# Binder edits against a collagen triple helix repeat protein from *Dyadobacter*

The target was a collagen triple helix repeat protein from *Dyadobacter*, possibly one domain of it.

Target sequence: MVACDGDKGDVGPAGPQGPAGPAGAQGPKGDSGVNGQDGMGARMFTTGPVKSTEGGYVAGKNLSTEDSTYIANSSVFVYVKSQNRWWNMPGIVRWDGDKFTNYGVFSRLGNARVFITLQALNWSEDQPTAPDRDFQDIRVLFVPADQFRLNADLQKSSYEETIAALGLKDSDAVKVD

Starting binder sequence: MDFYVVDMPEEGYKVLQAKLKKSKEEIKNKISEKFEVVRAIEDGDEVYVIIRSEASPEEVKKFLEEELKKQ

Predicted complex (target, then binder):
Amino acid sequence: MVACDGDKGDVGPAGPQGPAGPAGAQGPKGDSGVNGQDGMGARMFTTGPVKSTEGGYVAGKNLSTEDSTYIANSSVFVYVKSQNRWWNMPGIVRWDGDKFTNYGVFSRLGNARVFITLQALNWSEDQPTAPDRDFQDIRVLFVPADQFRLNADLQKSSYEETIAALGLKDSDAVKVD
Amino acid sequence: MDFYVVDMPEEGYKVLQAKLKKSKEEIKNKISEKFEVVRAIEDGDEVYVIIRSEASPEEVKKFLEEELKKQ
Repeated sequence: MVACDGDKGDVGPAGPQGPAGPAGAQGPKGDSGVNGQDGMGARMFTTGPVKSTEGGYVAGKNLSTEDSTYIANSSVFVYVKSQNRWWNMPGIVRWDGDKFTNYGVFSRLGNARVFITLQALNWSEDQPTAPDRDFQDIRVLFVPADQFRLNADLQKSSYEETIAALGLKDSDAVKVD
Repeated sequence: MDFYVVDMPEEGYKVLQAKLKKSKEEIKNKISEKFEVVRAIEDGDEVYVIIRSEASPEEVKKFLEEELKKQ
């Protein structure tokens, strides 16, 4: 195993032991492991189809105390579905005509609520405001951060590879608020 | 006003979090005097402002605390 301990050196100033996580997130989720719930396993959430506003989208969920703790100790992985394909976030989504939008992701846990923000940071169009887009879905996945080899592998994986590695199906996603 | 500063994964961006004691626009305008603001987000009684900056989170926080005291 050559995975570095970067995931373990998490920045989360709120999280006493949280790893850095791919999104710098403390962004916990899901007050119910209704699907795929074998203890503290990975949890996946879906927004369904959404439209961005002001170049972004905010997904939130009120949490039980148990879910708050679980999510505070998880890494966050985010994917958007656009043009019938999954795109890893943070990252660049591209459209016909050499158009692109570069999206950042951050999450926040506070007051028994988590939210995940997807936000356009820069874009190809010559305009002062971010273009708005339709997303077929946004998926947010929480994976216990102390599984260092798994987390390192997932950072290099597509959405399809990730859910296969975790034994998840699309139907295991739980809708956000 | 107390700020919490978080790095975004994208290099050169930060998120500033504060309690919404003034309008979102007032907070956005004040921060924009020093930093390039990408967006301000209001959620409940909090505001989050995404800025573009190469400064460390500590440098950004210190600057904001000093600047906001000069109101």

Every structure and every binding effect described here was computed, and none was measured.

## D43G

The grip of the D43G variant on the target was predicted to loosen, so the starting design remained the parent sequence. D43 sat on the binder's third strand, where its acidic side chain formed a salt bridge with target R113. The model gave no reliable placement for G43. Glycine has no side chain to offer a partner, which probably contributed to the loss.

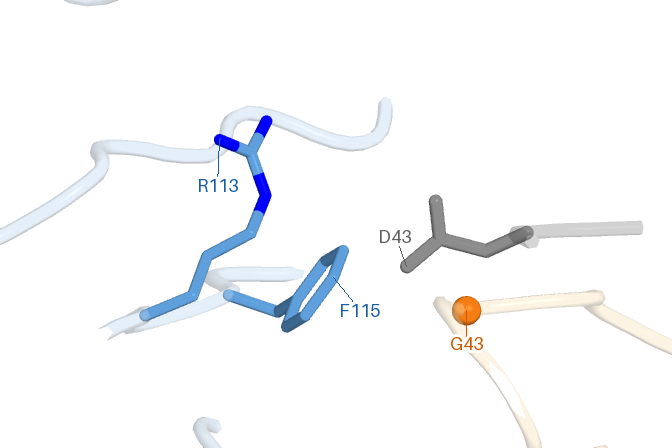
Close-up of D43G with target residues R113 and F115; the old side chain is gray, the new one orange and the target's residues blue. Only one of the repeated predictions is pictured each time, with dashes for its possible hydrogen bonds; some don't hold up in repeat predictions, and the text doesn't count them.

## Y48D

The Y48D variant was predicted to be no different from the parent sequence in binding, and the edit was not carried forward. On the binder's fourth strand, Y48 had packed against target F106, R108 and F115. D48 kept only F106 from that packing but formed a salt bridge with R108. Nearby, binder E46 came to rest on R108, while binder D43 lost its salt bridge with target R113. The new pairing of opposite charges may have offset the lost aromatic contacts.

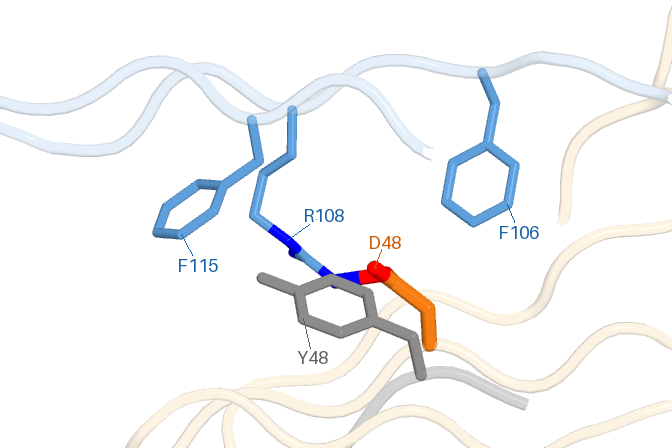
Close-up of Y48D with target residues F106, R108 and F115.

## Q17E

Q17E was, by prediction, likely to be beneficial for binding the target relative to the parent sequence, and it was carried forward. Q17, on the binder's second strand, had made only slight contact with target R108. E17 packed against that arginine and formed a salt bridge with it, as the modelled pose shifted. The likely reason is charge: glutamine is neutral, whereas glutamate is negative and suits a positive partner. As a single edit, this was a clean comparison.

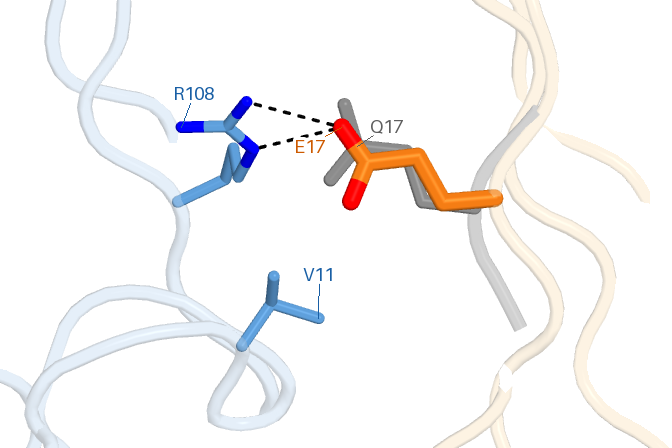
Close-up of Q17E with target residues V11 and R108.

## Y4L/I41A/Y48F

Scored the Y4L/I41A/Y48F variant; the predicted verdict was detrimental, and the parent sequence stood. On the third strand, I41 had packed on target V58, F115 and T117, but A41 retained only a light touch on V58. F48 kept the contact with F115 and lost those with F106 and R108. L4, on the first strand, gained packing on R108.

The pose also shifted. Binder V6 reached F106, and binder R39 gained a hydrogen bond to T53 and packing on G56 but lost its hydrogen bond to Q119. Alanine's smaller nonpolar side chain may have cost contact at position 41, although the three edits were not separated.

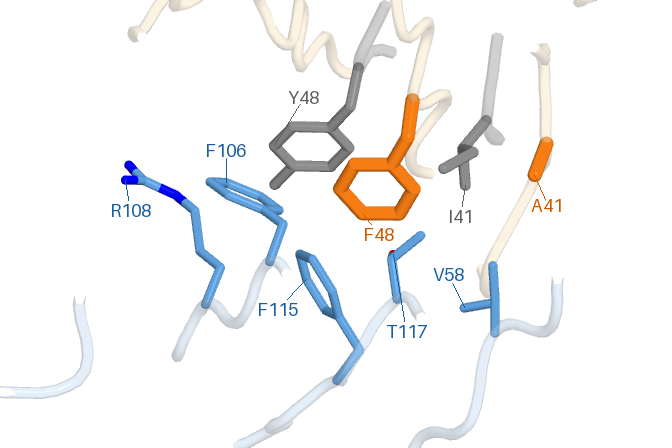
Close-up of Y48F and I41A with target residues V58, F106, R108, F115 and T117.

## D43Q

The grip of the D43Q variant on the target was predicted to loosen severely, and the edit was dropped. In the parent sequence, D43 formed a salt bridge with target R113 and packed on F115. Q43 had no dependable modelled position. Glutamine is neutral and cannot replace the salt bridge, but that is at best a partial explanation: the Y48D design had lost the same bridge without a predicted penalty.

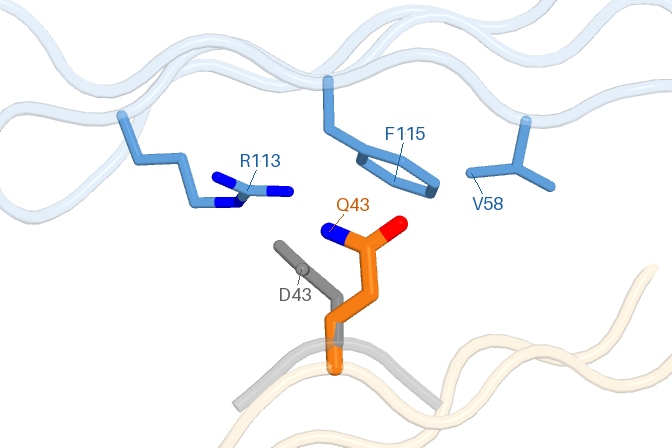
Close-up of D43Q, with the variant laid onto the earlier design's pose, and target residues V58, R113 and F115.

## V38I/E46D

The V38I/E46D variant was predicted to be no different from the parent sequence in binding, and neither edit was kept. On the third strand, I38 preserved the packing of V38 on target Q119. On the fourth, E46 had only grazed R108, and D46 made no lasting contact. Both edits conserved the character of the side chain, nonpolar in one case and acidic in the other, which may be why so little changed.

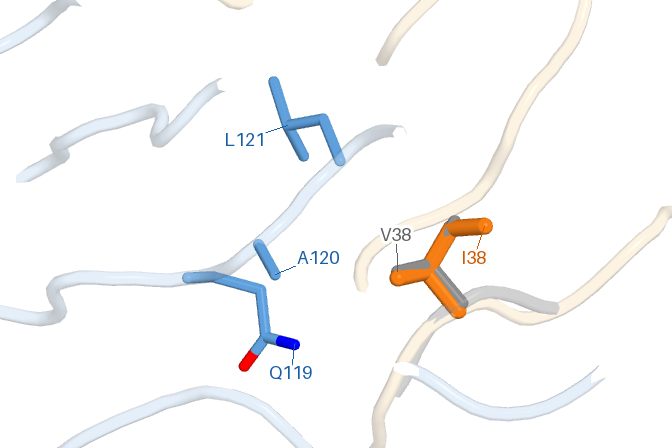
Close-up of V38I with target residues Q119, A120 and L121.

## D7N/P9K/D43L

D7N/P9K/D43L was, by prediction, likely to be beneficial for binding the target relative to the parent sequence, and all three edits were carried forward. L43 gave up the salt bridge with target R113 but packed on V58 and F115. N7, on the first strand, lightly touched target C4 and G6, while K9, in the following loop, lightly touched target D7 and P90.

With a shift in pose, binder M8 gained packing on L121 and binder Y13 a hydrogen bond to N122. Binder I41 moved from V58 and T117 to F106, and binder Y48 lost F115. Leucine's nonpolar side chain plausibly suited V58 and F115 better than a charged one, but the gain belonged to the three edits together.

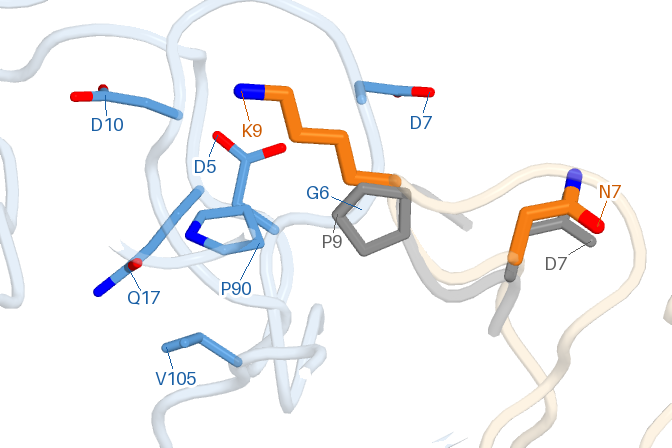
Close-up of P9K and D7N with target residues D5, G6, D7, D10, Q17, P90 and V105.

## E10S/E11P

Scored the E10S/E11P variant; the predicted verdict was beneficial, and both edits joined the parent sequence. In the binder's loop, E10 had packed on target L121. S10 instead made faint contacts with P90, Y103, G104 and L121. Neither E11 nor P11 met the target in a lasting way. The pose shifted, and binder K9 now packed on P90. Removing a negative charge from beside a nonpolar leucine may have helped, but the model did not show which edit mattered.

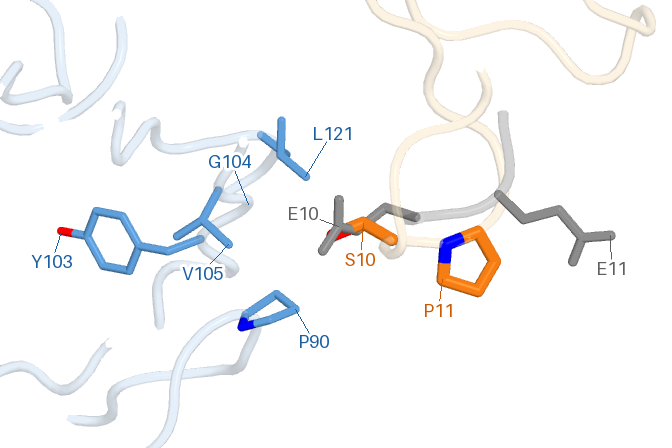
Close-up of E10S and E11P with target residues P90, Y103, G104, V105 and L121.

## M8L/S10R/D45S

The grip of the M8L/S10R/D45S variant on the target was predicted to loosen severely, and the parent sequence was retained. M8 had packed on target G104 and L121, S10 had lightly touched P90, Y103, G104 and L121, and D45 had made no steady contact. None of the replacements could be placed with confidence. Arginine is far larger than serine and carries a charge, so it may have fitted the loop site poorly. The contribution of each edit remained unresolved.

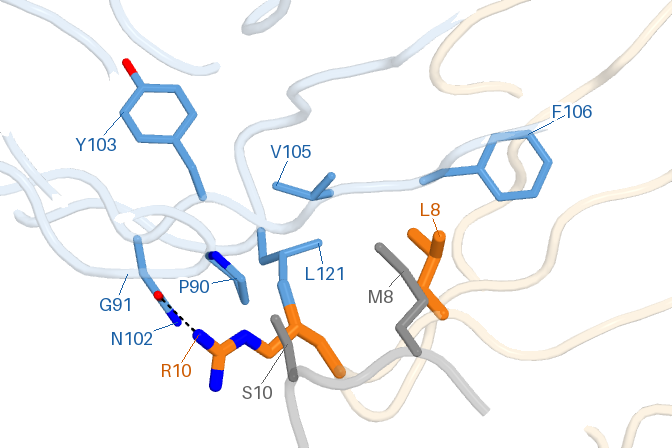
Close-up of M8L and S10R with target residues P90, G91, N102, Y103, V105, F106 and L121.

## R39E/Y48F

The R39E/Y48F variant was predicted to be a much weaker binder than the parent sequence, and neither edit was adopted. R39, on the third strand, had paired its charge with target E54, hydrogen-bonded to Q119 and to the backbone of T53, and packed on E54 and Q119. Y48 had packed on F106 and R108. The new contacts could not be modelled reliably. Glutamate at position 39 would place a negative charge near the negative E54, a likely source of repulsion, though Y48F was changed at the same time.

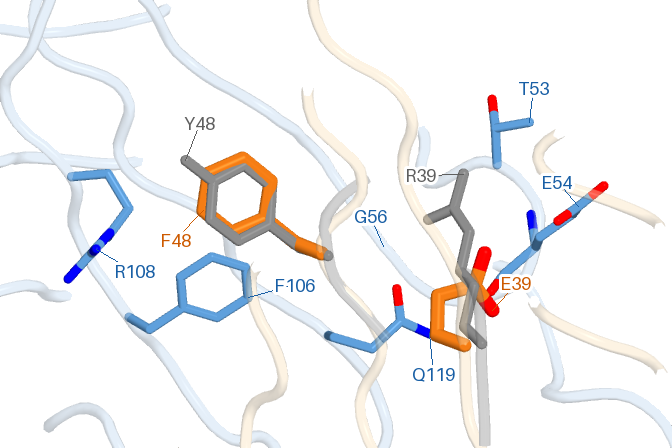
Close-up of R39E and Y48F, with the variant laid onto the earlier design's pose, and target residues T53, E54, G56, F106, R108 and Q119.

## Y13F/R39H

Y13F/R39H was, by prediction, likely to be detrimental to binding the target relative to the parent sequence, which stayed in place. F13, on the second strand, kept the packing on target L121 but lost the hydrogen bond to N122, since phenylalanine lacks tyrosine's hydroxyl group. H39 still packed on E54 and Q119, but the salt bridge with E54 and the hydrogen bonds to Q119 and the backbone of T53 were gone. These lost polar contacts probably account for the decline, in shares that cannot be assigned.

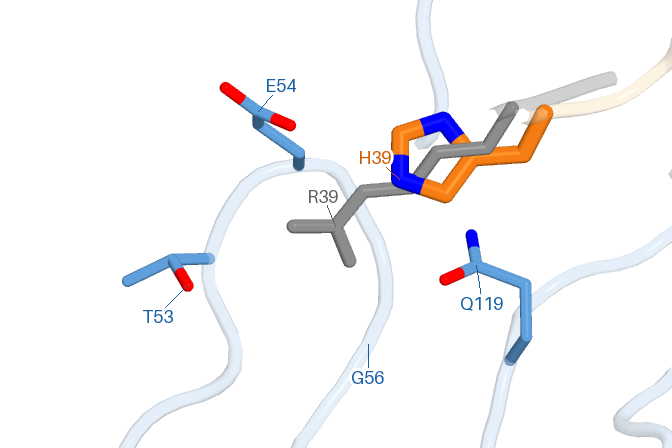
Close-up of R39H with target residues T53, E54, G56 and Q119.

## M8W/Y13L

Scored the M8W/Y13L variant; the predicted verdict was strongly detrimental, and both edits were set aside. M8 had packed on target G104 and L121, while Y13 had packed on L121 and hydrogen-bonded to N122. Neither new side chain had a trustworthy position. Leucine cannot form tyrosine's side-chain hydrogen bond, which may explain part of the loss. The effect of the bulkier tryptophan was not isolated.

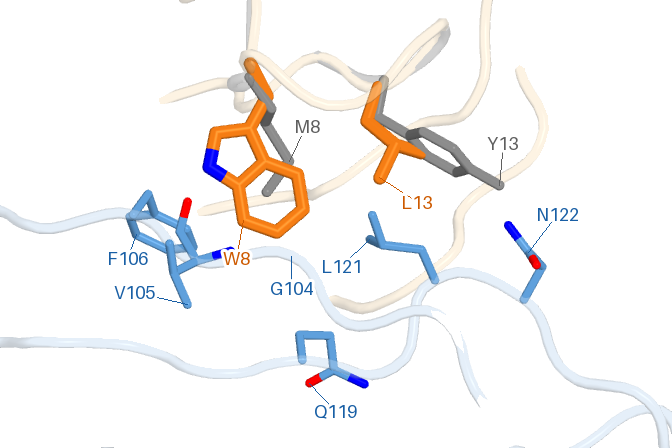
Close-up of M8W and Y13L, with the variant laid onto the earlier design's pose, and target residues G104, V105, F106, Q119, L121 and N122.

## V38I/Y48F

The grip of the V38I/Y48F variant on the target was predicted to tighten, and both edits were carried forward. V38 had made slight contact with target A120 and L121, whereas I38 packed firmly on L121. F48 kept the packing of Y48 on F106 and R108. Isoleucine's larger nonpolar side chain may have favored the leucine contact. V38I had appeared neutral beside E46D in an earlier parent sequence, however, so the gain cannot be assigned to it alone.

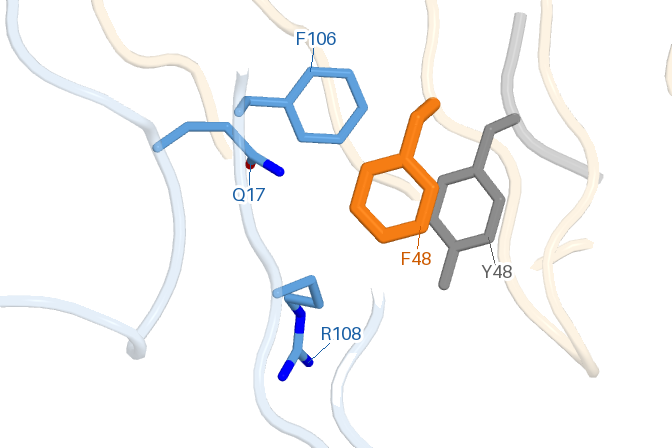
Close-up of Y48F with target residues Q17, F106 and R108.

## L20K/S32A/I51F

The L20K/S32A/I51F variant was predicted to be no different from the parent sequence in binding, and it was not adopted. None of the three positions contacted the target before or after the edits. The pose nevertheless shifted: binder K9 packed on target D10 and formed a hydrogen bond to it through its own backbone. Binder I41 lost F106, and the side chain of binder R52 lost its hydrogen bond to the backbone of L121. These gains and losses may have balanced.

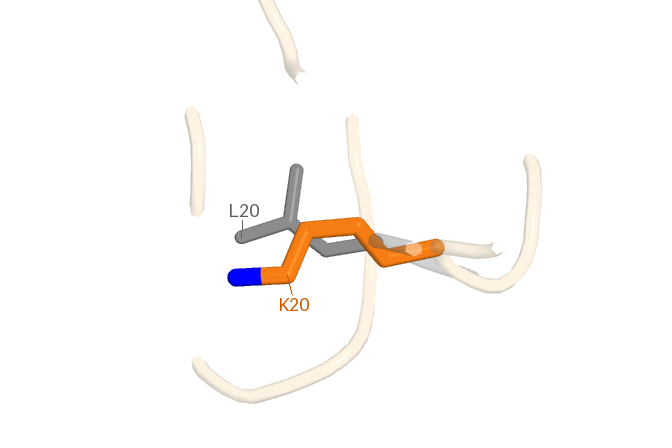
Close-up of L20K, with no target residue close enough to be drawn.

## V6H/R52K

V6H/R52K was, by prediction, likely to be neutral for binding the target relative to the parent sequence, which was kept. Position 6 made no steady contact with either side chain. On the fourth strand, R52 had hydrogen-bonded to the backbone of target L121, and K52 made no such bond. Binder E17 also lost its packing on R108 as the pose shifted. The contacts do not explain why these losses carried no predicted cost.

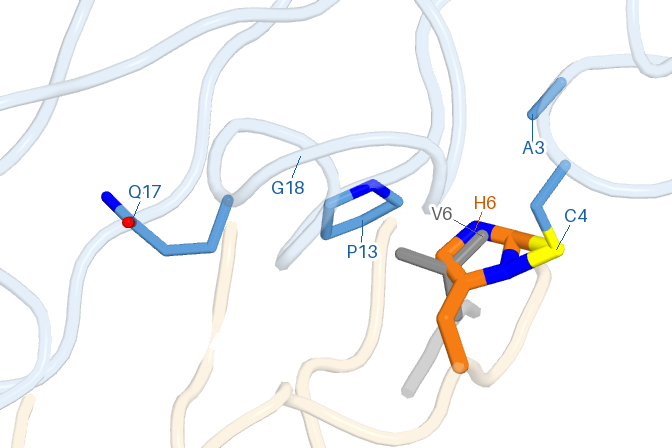
Close-up of V6H with target residues A3, C4, P13, Q17 and G18.

## K21E/S32A

Scored the K21E/S32A variant; the predicted verdict was inconsequential, and the parent sequence was unchanged. K21 lay in a loop and S32 on the first helix, and neither position met the target before or after. Even reversing the charge at position 21 had no predicted effect on binding, plausibly because the site lay away from the interface. The pose shifted without a clear change in contacts.

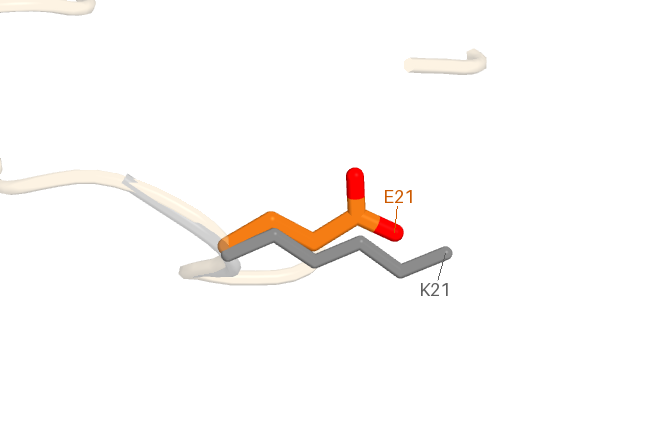
Close-up of K21E, with the old binder laid onto the new pose and no target residue close enough to be drawn.

## R39V/I50T

The grip of the R39V/I50T variant on the target was predicted to loosen severely, and neither edit was kept. R39 had packed on target E54 and Q119, with a salt bridge to the former and a hydrogen bond to the latter. I50, on the fourth strand, had packed on F106 and Q119. The replacements had no reliable pose. Valine cannot pair its side chain with E54's charge, a probable part of the loss, while the smaller, more polar threonine may also have contributed.

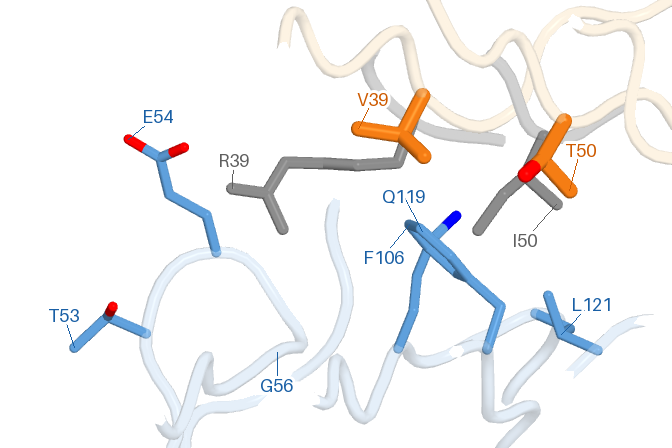
Close-up of R39V and I50T with target residues T53, E54, G56, F106, Q119 and L121.

## K69G

The K69G variant was predicted to be no different from the parent sequence in binding, and the edit was not carried forward. K69 lay on the second helix and made no steady contact with the target; nor did G69. Although the pose shifted, the loss of a charged side chain here had no predicted consequence, consistent with a position outside the interface.

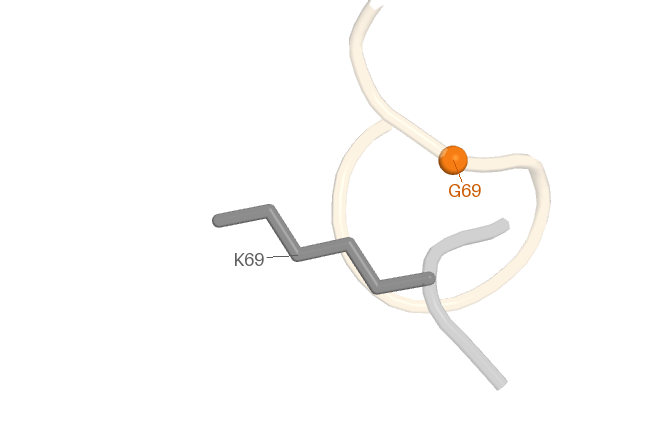
Close-up of K69G, with the old binder laid onto the new pose and no target residue close enough to be drawn.

## The best design and what this target favors

The best design overall was the one reached with V38I/Y48F. It combined Q17E, D7N, P9K, D43L, E10S, E11P, V38I and Y48F, and was predicted to bind far better than the starting design.

Final binder sequence: MDFYVVNMKSPGYKVLEAKLKKSKEEIKNKISEKFEVIRAIELGDEVFVIIRSEASPEEVKKFLEEELKKQ

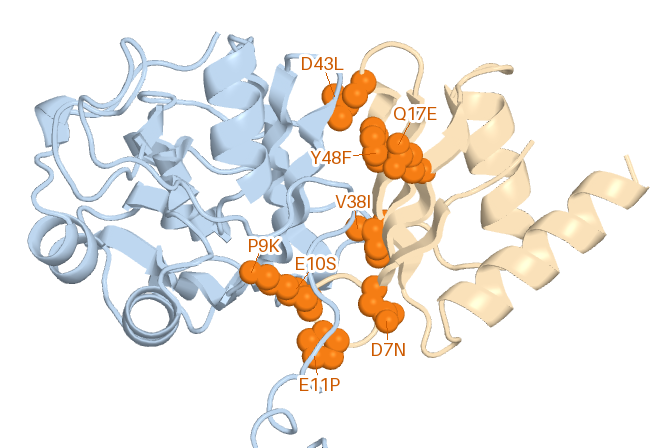
The whole final complex, with the target pale blue, the binder pale orange, and side chains that differ from the start shown as orange spheres.

The predictions favored a binder that matched charge at a few points and placed nonpolar side chains between them. The clearest lesson was at position 17, where a single edit to glutamate gave a salt bridge with target R108. Position 39 favored arginine, which engaged E54 and Q119: glutamate, histidine and valine all accompanied losses, though always with a second edit.

Position 13 favored tyrosine, which combined packing on L121 with a hydrogen bond to N122. Methionine at position 8 was likewise worth keeping, although its replacements were never tested alone. At position 43, glycine and glutamine each fell short on their own, while leucine, facing V58 and F115, belonged to a successful group.

Nonpolar side chains also suited positions 38, 41 and 50, near L121, F106 and Q119. Position 48 was more forgiving: phenylalanine appeared in both better and worse combinations, and aspartate was neutral in an early parent sequence. In the loop, serine at position 10 and lysine at position 9, beside P90, came with gains, but in company.

What the predictions advised against was a negative charge facing E54, the loss of arginine at position 39, and probably a large charged side chain at position 10. Edits at positions 20, 21, 32, 51 and 69, away from the target, offered little in the combinations tried.